Designing a nanobody around a phenylalanine on a target strand

A phenylalanine sits on one strand of this target, a nuclear transport factor 2 family protein from Actinomycetes, and the starting nanobody meets it with two different loops. All the complexes here are computed, and so is every effect on binding; nothing is measured.

Target sequence: MKGASPPTSAASQHLLGNHRVEVSGDRARSLTYARVHHQGAGPFAGRSYECLGEYDDHWARTPAGWLLTSRVFAMTMSIGDVGVLQPG

Starting nanobody: QVQLVESGGGSVQAGGSLRLSCAASGKTSSIFTMGWFRQAPGKEREGVAALNSFIGTTYYADSVKGRFTVSLDNAKNTVYLQMNSLKPEDTALYYCAAGGFPFSPRLYEYEVAYWGQGTQVTVSA

Folding the sequences together gives this model.
């Protein structure tokens, strides 16, 4: 699904790491650290927001390859002003 | 661990209104969006409405836009679905759902971390 395009954000970056993958037959689980940075723009210049957490993903094997069947993001830390993400 | 408790289902005549409630309890570090799915007999479960309380955005399925309103009471950690102008086609088992991602207003079924047990809504002609 296409997401909304926030006009108050200049840039964002997703940094992923510390992957752990376990495969059991036709199923798999992966855990991945994520650090997501959003930088404000325009009236929000000089403000930023960071969200740190972990994706807990489950996968199933299909004829076309592995399909993501479940994704849960658990936030562990946040820094800065969440207002950078607000519309308007 | 999170528990979702729905209430407010029932029977009404077409054109009527109902309000569903879903109270969340427990640790919520993986909940950014709360919303509602529904499943009518013989159909796939579909997303109805969702509210991302983290960034304050909402999503509605085309079939319910203008008739349904999702809202949040932060103090009670409770999401509501106000259903107006109900039609027989709205008859379904309604599920509260929670999960998602901080920056996304919509809650896809695969992103749901916690489900409620469901509450029946029946709209008679």
């Amino acid at each position: 699904m296409k997401g909304a395009s926030p006009p108050t954000s200049a840039a964002s970056q997703h940094l992923l790491g510390n992957h752990r993958v376990e495969v059991s037959g036709d199923r798999a689980r992966s855990l991945t650290y994520a650090r997501v940075h959003h930088q404000g723009a325009g009236p929000f210049a000089g403000r930023s927001y960071e969200c740190l957490g972990e994706y807990d993903d489950h996968w199933a094997r299909t004829p076309a390859g592995w399909l993501l069947t479940s994704r849960v993001f658990a936030m562990t830390m946040s820094i800065g002003d969440v207002g950078v993400l607000q519309p308007g | 661990q999170v528990q979702l408790v729905e209430s407010g289902g029932g029977s009404v005549q077409a054109g009527g209104s109902l309000r569903l409630s879903c109270a969340a309890s427990g640790k919520t570090s993986s909940i950014f969006t709360m919303g509602w799915f529904r499943q009518a007999p013989g159909k796939e479960r579909e997303g109805v409405a969702a509210l991302n309380s983290f960034i304050g955005t909402t999503y509605y399925a085309d079939s319910v836009k203008g008739r349904f309103t999702v809202s949040l009471d932060n103090a009670k950690n409770t999401v509501y679905l106000q259903m107006n102008s109900l039609k027989p086609e709205d008859t379904a088992l309604y599920y509260c759902a929670a999960g998602g991602f901080p920056f996304s207003p919509r809650l896809y079924e695969y992103e749901v971390a916690y489900w409620g047990q469901g509450t029946q809504v029946t709209v008679s002609a």

Residues are numbered sequentially along each chain, not by an antibody scheme. That phenylalanine is target F73, and against it lie binder F32, from CDR1, and F101 and P102, from CDR3. Binder S29 and Y110 form backbone hydrogen bonds with target M75 and R71 on either side, while CDR2 reaches toward target V82, L85 and P87. Each candidate edits the best design so far and is compared with it.

The first candidate combines S29->L, I55->L and G100->D, and predicted binding goes down. The complex cannot be placed reliably, so the new contacts are unknown. Originally, binder S29 bonds to target M75, I55 in CDR2 rests on target L85, and G100 in CDR3 grazes target F73. A charge beside that ring could be costly, but any of the edits may be responsible.

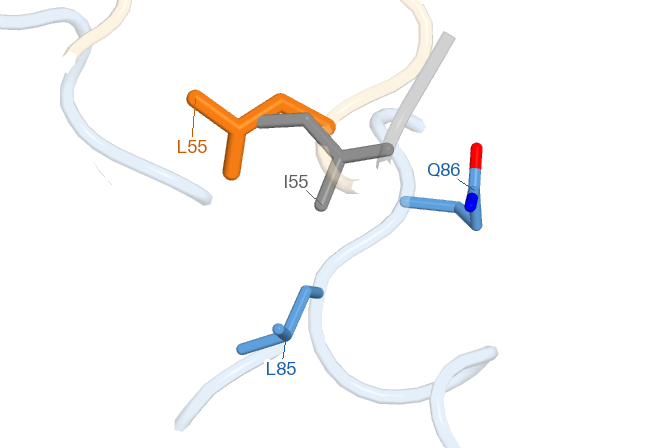
I55->L overlaid on the earlier pose near target L85 and Q86, with the old side chain gray, the new one orange and target residues blue. Throughout, dashed lines are the polar contacts of just the one model drawn; the description keeps to bonds found in a majority of the models.

With F54->G, the modeled complex suggests looser binding. This CDR2 ring lies against target Y49, M75 and V82, and without it no dependable pose emerges. Glycine removes the hydrophobic side chain and frees the backbone, and either could unsettle the loop.

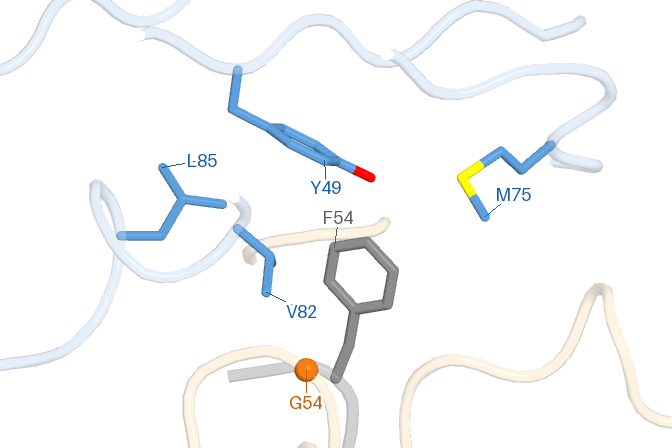
F54->G overlaid on the earlier pose, with target Y49, M75, V82 and L85.

For F54->L with Y108->N, the model gives essentially unaltered binding. Leucine keeps target V82 but gives up Y49 and M75, while binder P102 picks up target C51. Position 108 in CDR3 has no steady contact either way. Position 54 seems to need some hydrophobic bulk, though not necessarily a ring. Neither edit is kept.

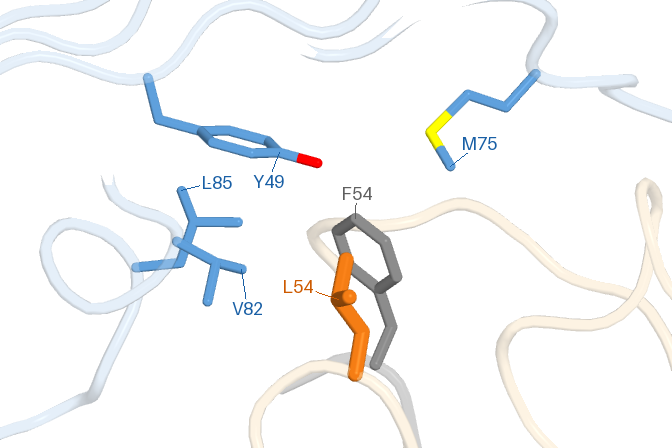
F54->L beside target Y49, M75, V82 and L85.

Here E111->G lowers predicted binding. The CDR3 glutamate only brushes target R71, so lost contact hardly explains why the variant's pose becomes uncertain. Perhaps glycine makes the backbone too flexible next to binder Y110.

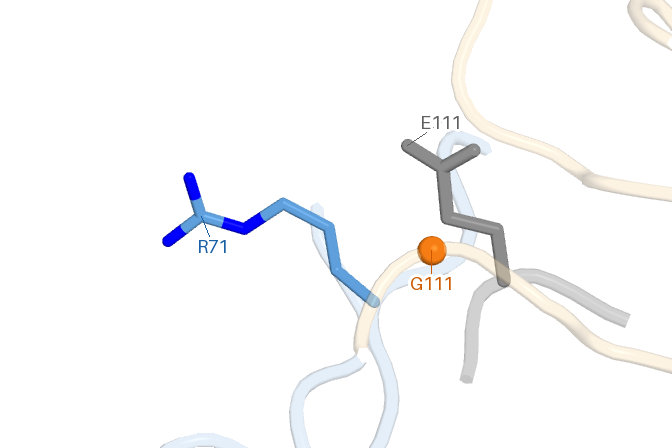
E111->G beside target R71.

The computed verdict on P102->L, F103->L and R106->Y together is worse binding, with no trustworthy pose. Binder P102 normally touches target F73, F103 occupies a pocket of target V36, H38, Y49, C51 and L85, and R106 has no steady partner. Losing both a rigid proline and a pocket-filling ring from CDR3 is a plausible cause, though the effects cannot be separated.

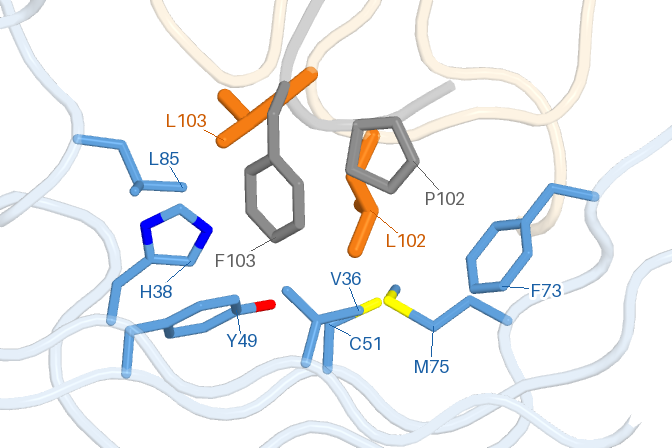
F103->L and P102->L overlaid on the earlier pose, with target V36, H38, Y49, C51, F73 and L85.

With S30->I, F32->M and P102->G, predicted engagement of the target wanes. Binder S30 skims target V72 through A74, F32 covers target F73 and M75, and P102 also meets F73. The variant has no clear placement, possibly because flexible residues replace two rigid partners of that ring. The starting design remains the best so far.

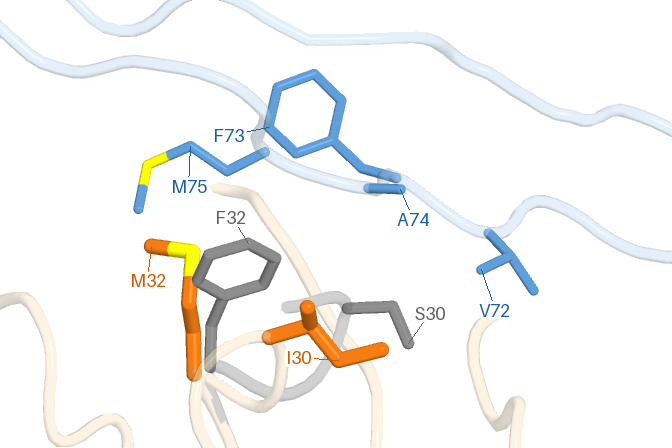
S30->I and F32->M overlaid on the earlier pose, along target V72, F73, A74 and M75.

Next come S29->N and R106->M, and predicted binding goes up. Asparagine keeps serine's backbone hydrogen bond with target M75, adds another to that residue's backbone, and nestles against A74 and M75. An amide is well suited to the exposed polar groups of a strand. Position 106 still has no steady contact, and binder T57 loses target P87. The contacts point to N29, though it is not tested alone, and both edits are carried forward.

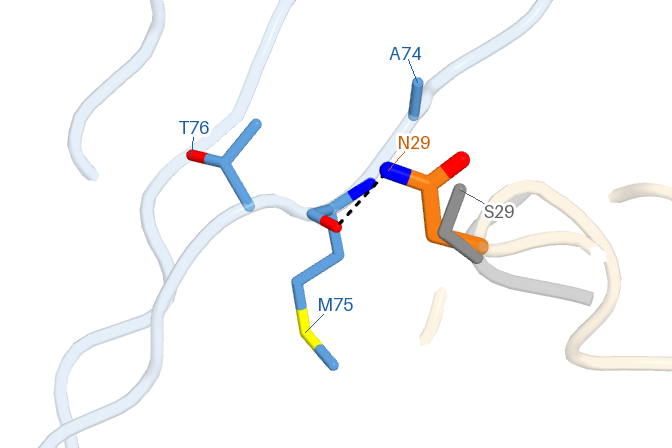
S29->N beside target A74, M75 and T76.

For N29->I, the modeled complex suggests much looser binding, and the pose is no longer well defined. Isoleucine cannot supply asparagine's side-chain hydrogen bond, and its branched shape may crowd the backbone pairing with target M75. Together with the earlier candidate carrying leucine, this suggests a preference for a small polar residue.

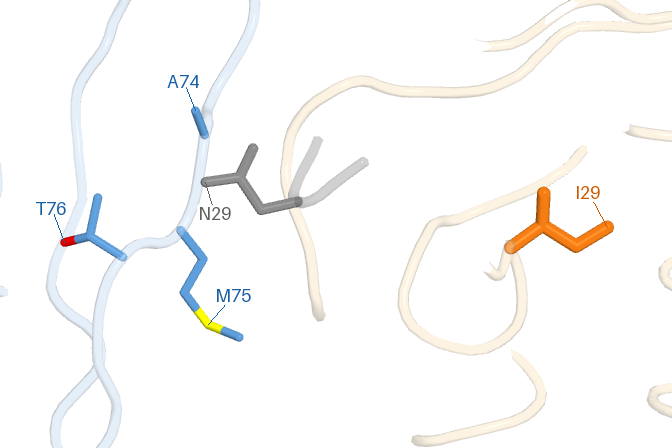
N29->I overlaid on the earlier pose, with target A74, M75 and T76.

For F103->Y, the model gives badly impaired binding and no reliable pose. The edit adds only a hydroxyl to the ring that sits among target V36, H38, Y49, C51 and L85. A buried hydroxyl needs room and a hydrogen-bond partner, and it may lack them at this spot.

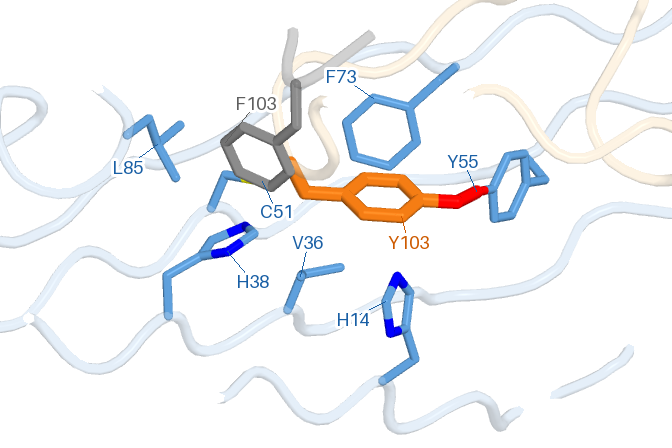
F103->Y among target H14, V36, H38, C51, Y55, F73 and L85.

Here F32->W, V112->I and A113->F lower predicted binding sharply. Binder F32 lies over target F73 and M75, while in CDR3, A113 meets target V72 and V112 just reaches it. All the replacements are larger, so crowding along the strand is a reasonable guess, but there is no credible pose to check it against.

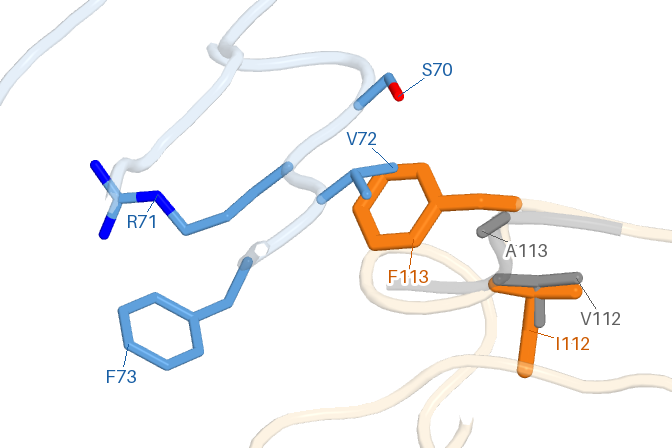
A113->F and V112->I overlaid on the earlier pose, along target S70, R71, V72 and F73.

The computed verdict on F103->W is improved binding. Tryptophan keeps target V36, H38 and C51, and trades Y49 and L85 for H14 and F73. Elsewhere, binder S30 gains a hydrogen bond to the target F73 backbone, F101 reaches target R71 and P102 reaches target C51, although N29 loses its snug fit against target A74 and M75. The pocket evidently has space for a broader ring, so tyrosine's trouble is more likely its hydroxyl than its size. W103 is kept.

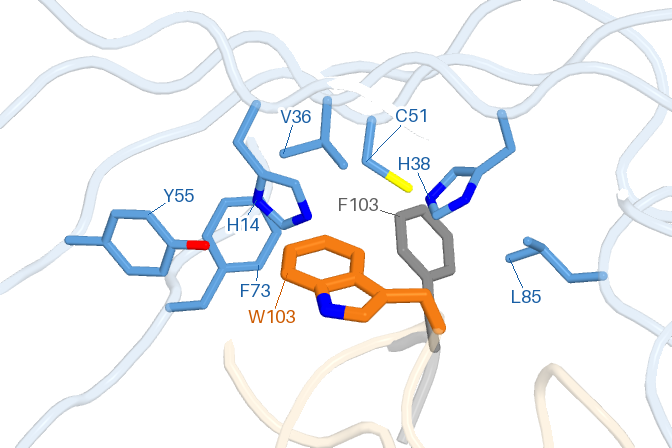
F103->W among target H14, V36, H38, C51, Y55, F73 and L85.

With S30->R, T33->V and F54->I, predicted engagement intensifies. Arginine gives up serine's hydrogen bond to target F73 and lies along target V72 and A74, which probably suits its long aliphatic stem. Binder N29 settles back against target A74 and M75. Position 33 in CDR1 has no steady contact before or after, and position 54 exchanges target M75 for a light touch on V82. No edit can be credited alone, and all three enter the best design so far.

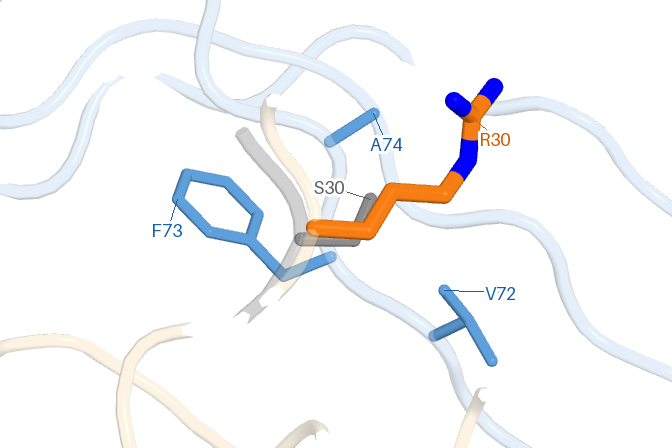
S30->R beside target V72, F73 and A74.

With F101->D, V112->W and A113->N, predicted binding goes far down and the pose is unresolved. Binder F101 lies against target Y55, R71 and F73, and the other two positions sit by target V72. Aspartate might seem a partner for R71, but it removes a ring from an aromatic cluster. Added bulk at 112 or polarity at 113 could also contribute.

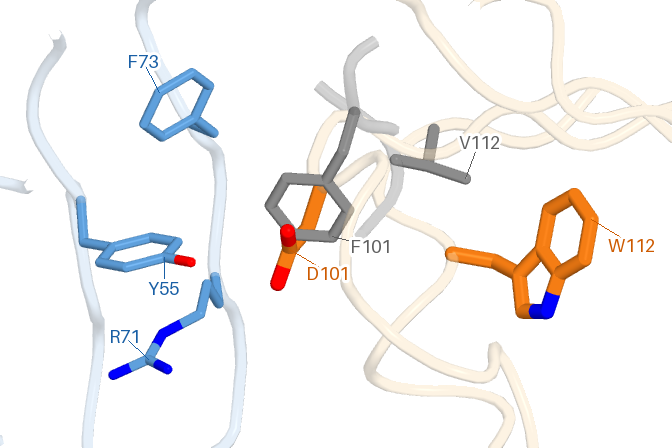
F101->D and V112->W near target Y55, R71 and F73.

For the reversal W103->F, the modeled complex suggests looser binding. Tryptophan by now reaches target L85 as well, and phenylalanine holds that contact and regains Y49 but loses H14 and F73. Binder F101 also loses target R71, and T57 loses target P87, a contact it had recovered. This supports the idea that the larger ring fills the pocket better.

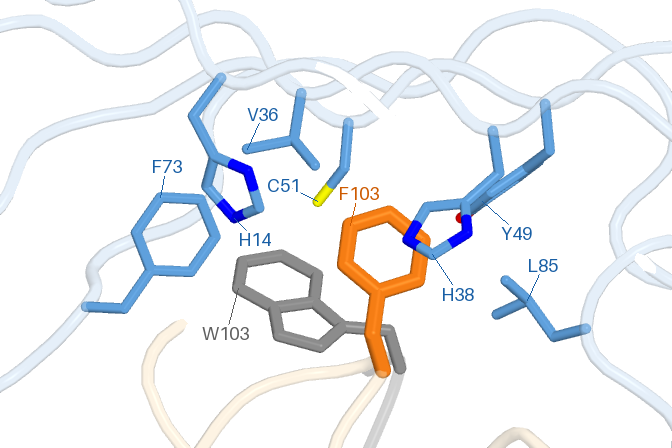
W103->F among target H14, V36, H38, Y49, C51, F73 and L85.

For I55->V, the model gives about the same binding. Both side chains rest against target L85 and Q86, so isoleucine's extra carbon appears to add little. The design keeps I55.

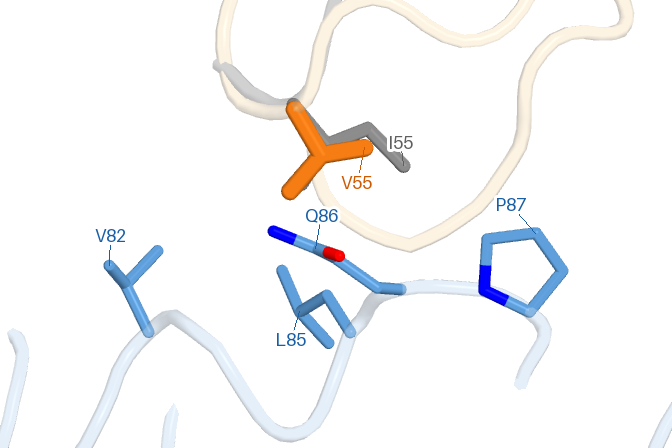
I55->V beside target V82, L85, Q86 and P87.

Here E111->Q keeps predicted binding steady. Glutamine brushes target R71 just as glutamate does. The negative charge therefore seems dispensable, and the earlier loss with glycine more likely reflects flexibility or the missing side chain. E111 stays.

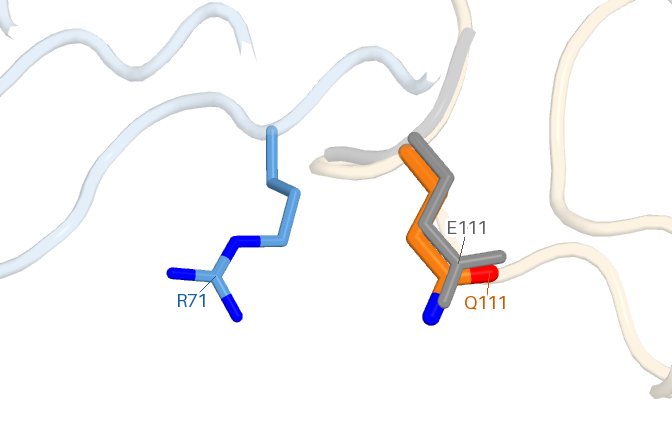
E111->Q beside target R71.

The computed verdict on F101->Y, Y110->W and A113->K is much worse binding. Tyrosine at 101 keeps target Y55 and F73 but loses R71. Tryptophan at 110 retains the backbone bond to target R71, yet no longer fits against L68, S70 and R71. Lysine still meets target V72, while binder N29 loses close contact with target A74 and M75. The larger residues seem to seat less well along the strand, though the blame cannot be divided.

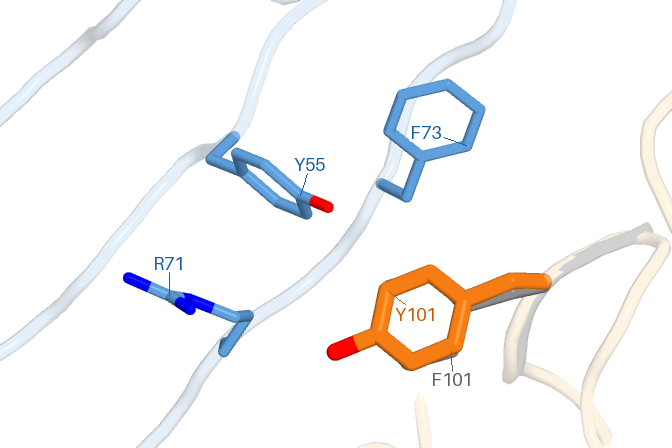
F101->Y beside target Y55, R71 and F73.

With Y110->A, predicted engagement wanes. Alanine makes no steady contact, losing tyrosine's fit against target L68, S70 and R71 and even the backbone hydrogen bond. Binder A113 slips off target V72, and N29 eases away from target A74 and M75. The tyrosine ring probably helps hold the binder in register along the whole strand.

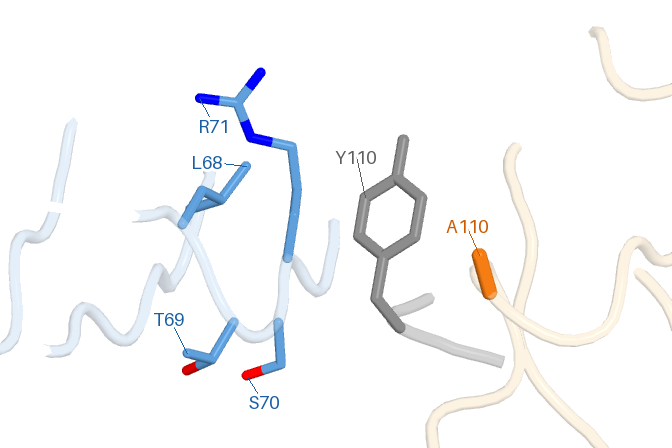
Y110->A beside target L68, T69, S70 and R71.

With I55->W and M106->R, predicted binding goes down. Tryptophan keeps target L85 and Q86 and spreads onto V82, G83 and P87, while position 106 again has no steady partner. The contacts do not explain the loss, and either edit could cause it. Neither is kept.

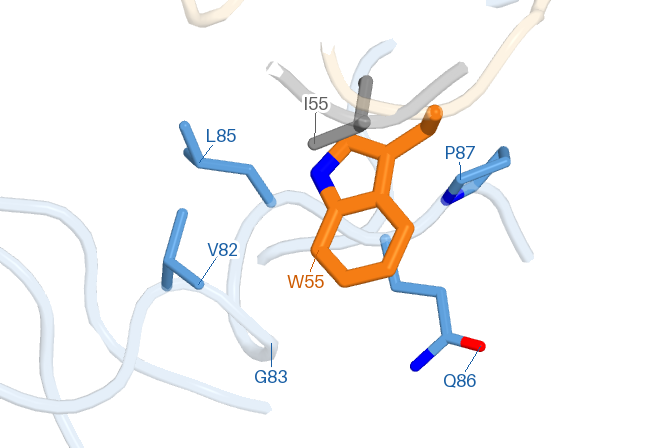
I55->W beside target V82, G83, L85, Q86 and P87.

The best design overall carries S29->N, S30->R, T33->V, F54->I, F103->W and R106->M. Its predicted binding is far better than that of the start, although the modeled interface is only moderately confident.

Final nanobody: QVQLVESGGGSVQAGGSLRLSCAASGKTNRIFVMGWFRQAPGKEREGVAALNSIIGTTYYADSVKGRFTVSLDNAKNTVYLQMNSLKPEDTALYYCAAGGFPWSPMLYEYEVAYWGQGTQVTVSA

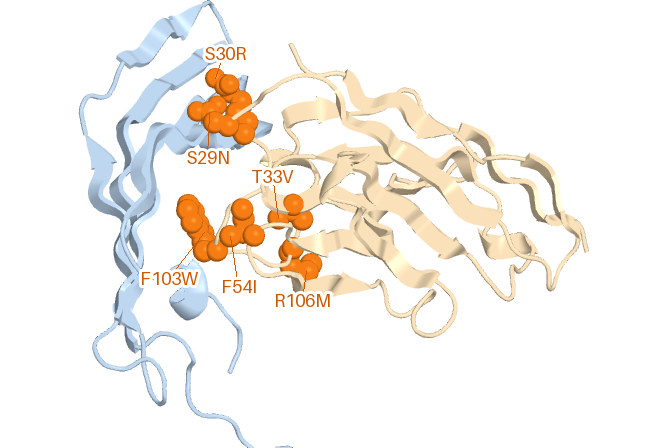
The whole final complex, with the target pale blue, the binder pale orange and side chains that differ from the start as orange spheres.

The predictions favor a binder that fills the pocket beside target F73 and grips its strand at both ends. The pocket, lined by target H14, V36, H38, C51, F73 and L85, prefers tryptophan at binder position 103, accepts phenylalanine and fares poorly with tyrosine. At one end of the strand, a small polar residue at 29, such as asparagine, bonds to the target M75 backbone. At the other, tyrosine at 110 lies against target L68, S70 and R71 and bonds to the R71 backbone.

Between those anchors, the favored design keeps F32, F101 and P102 around target F73, with a long side chain at 30 and a small one at 113 by target V72, though these positions are only tested in combination. In CDR2, a medium hydrophobic residue is enough at 54, and isoleucine or valine serves at 55. The predictions argue against glycine at 54 or 111, a branched hydrophobic residue at 29 and stripping the ring from 110, and they give no support to extra bulk at 55, 112 or 113.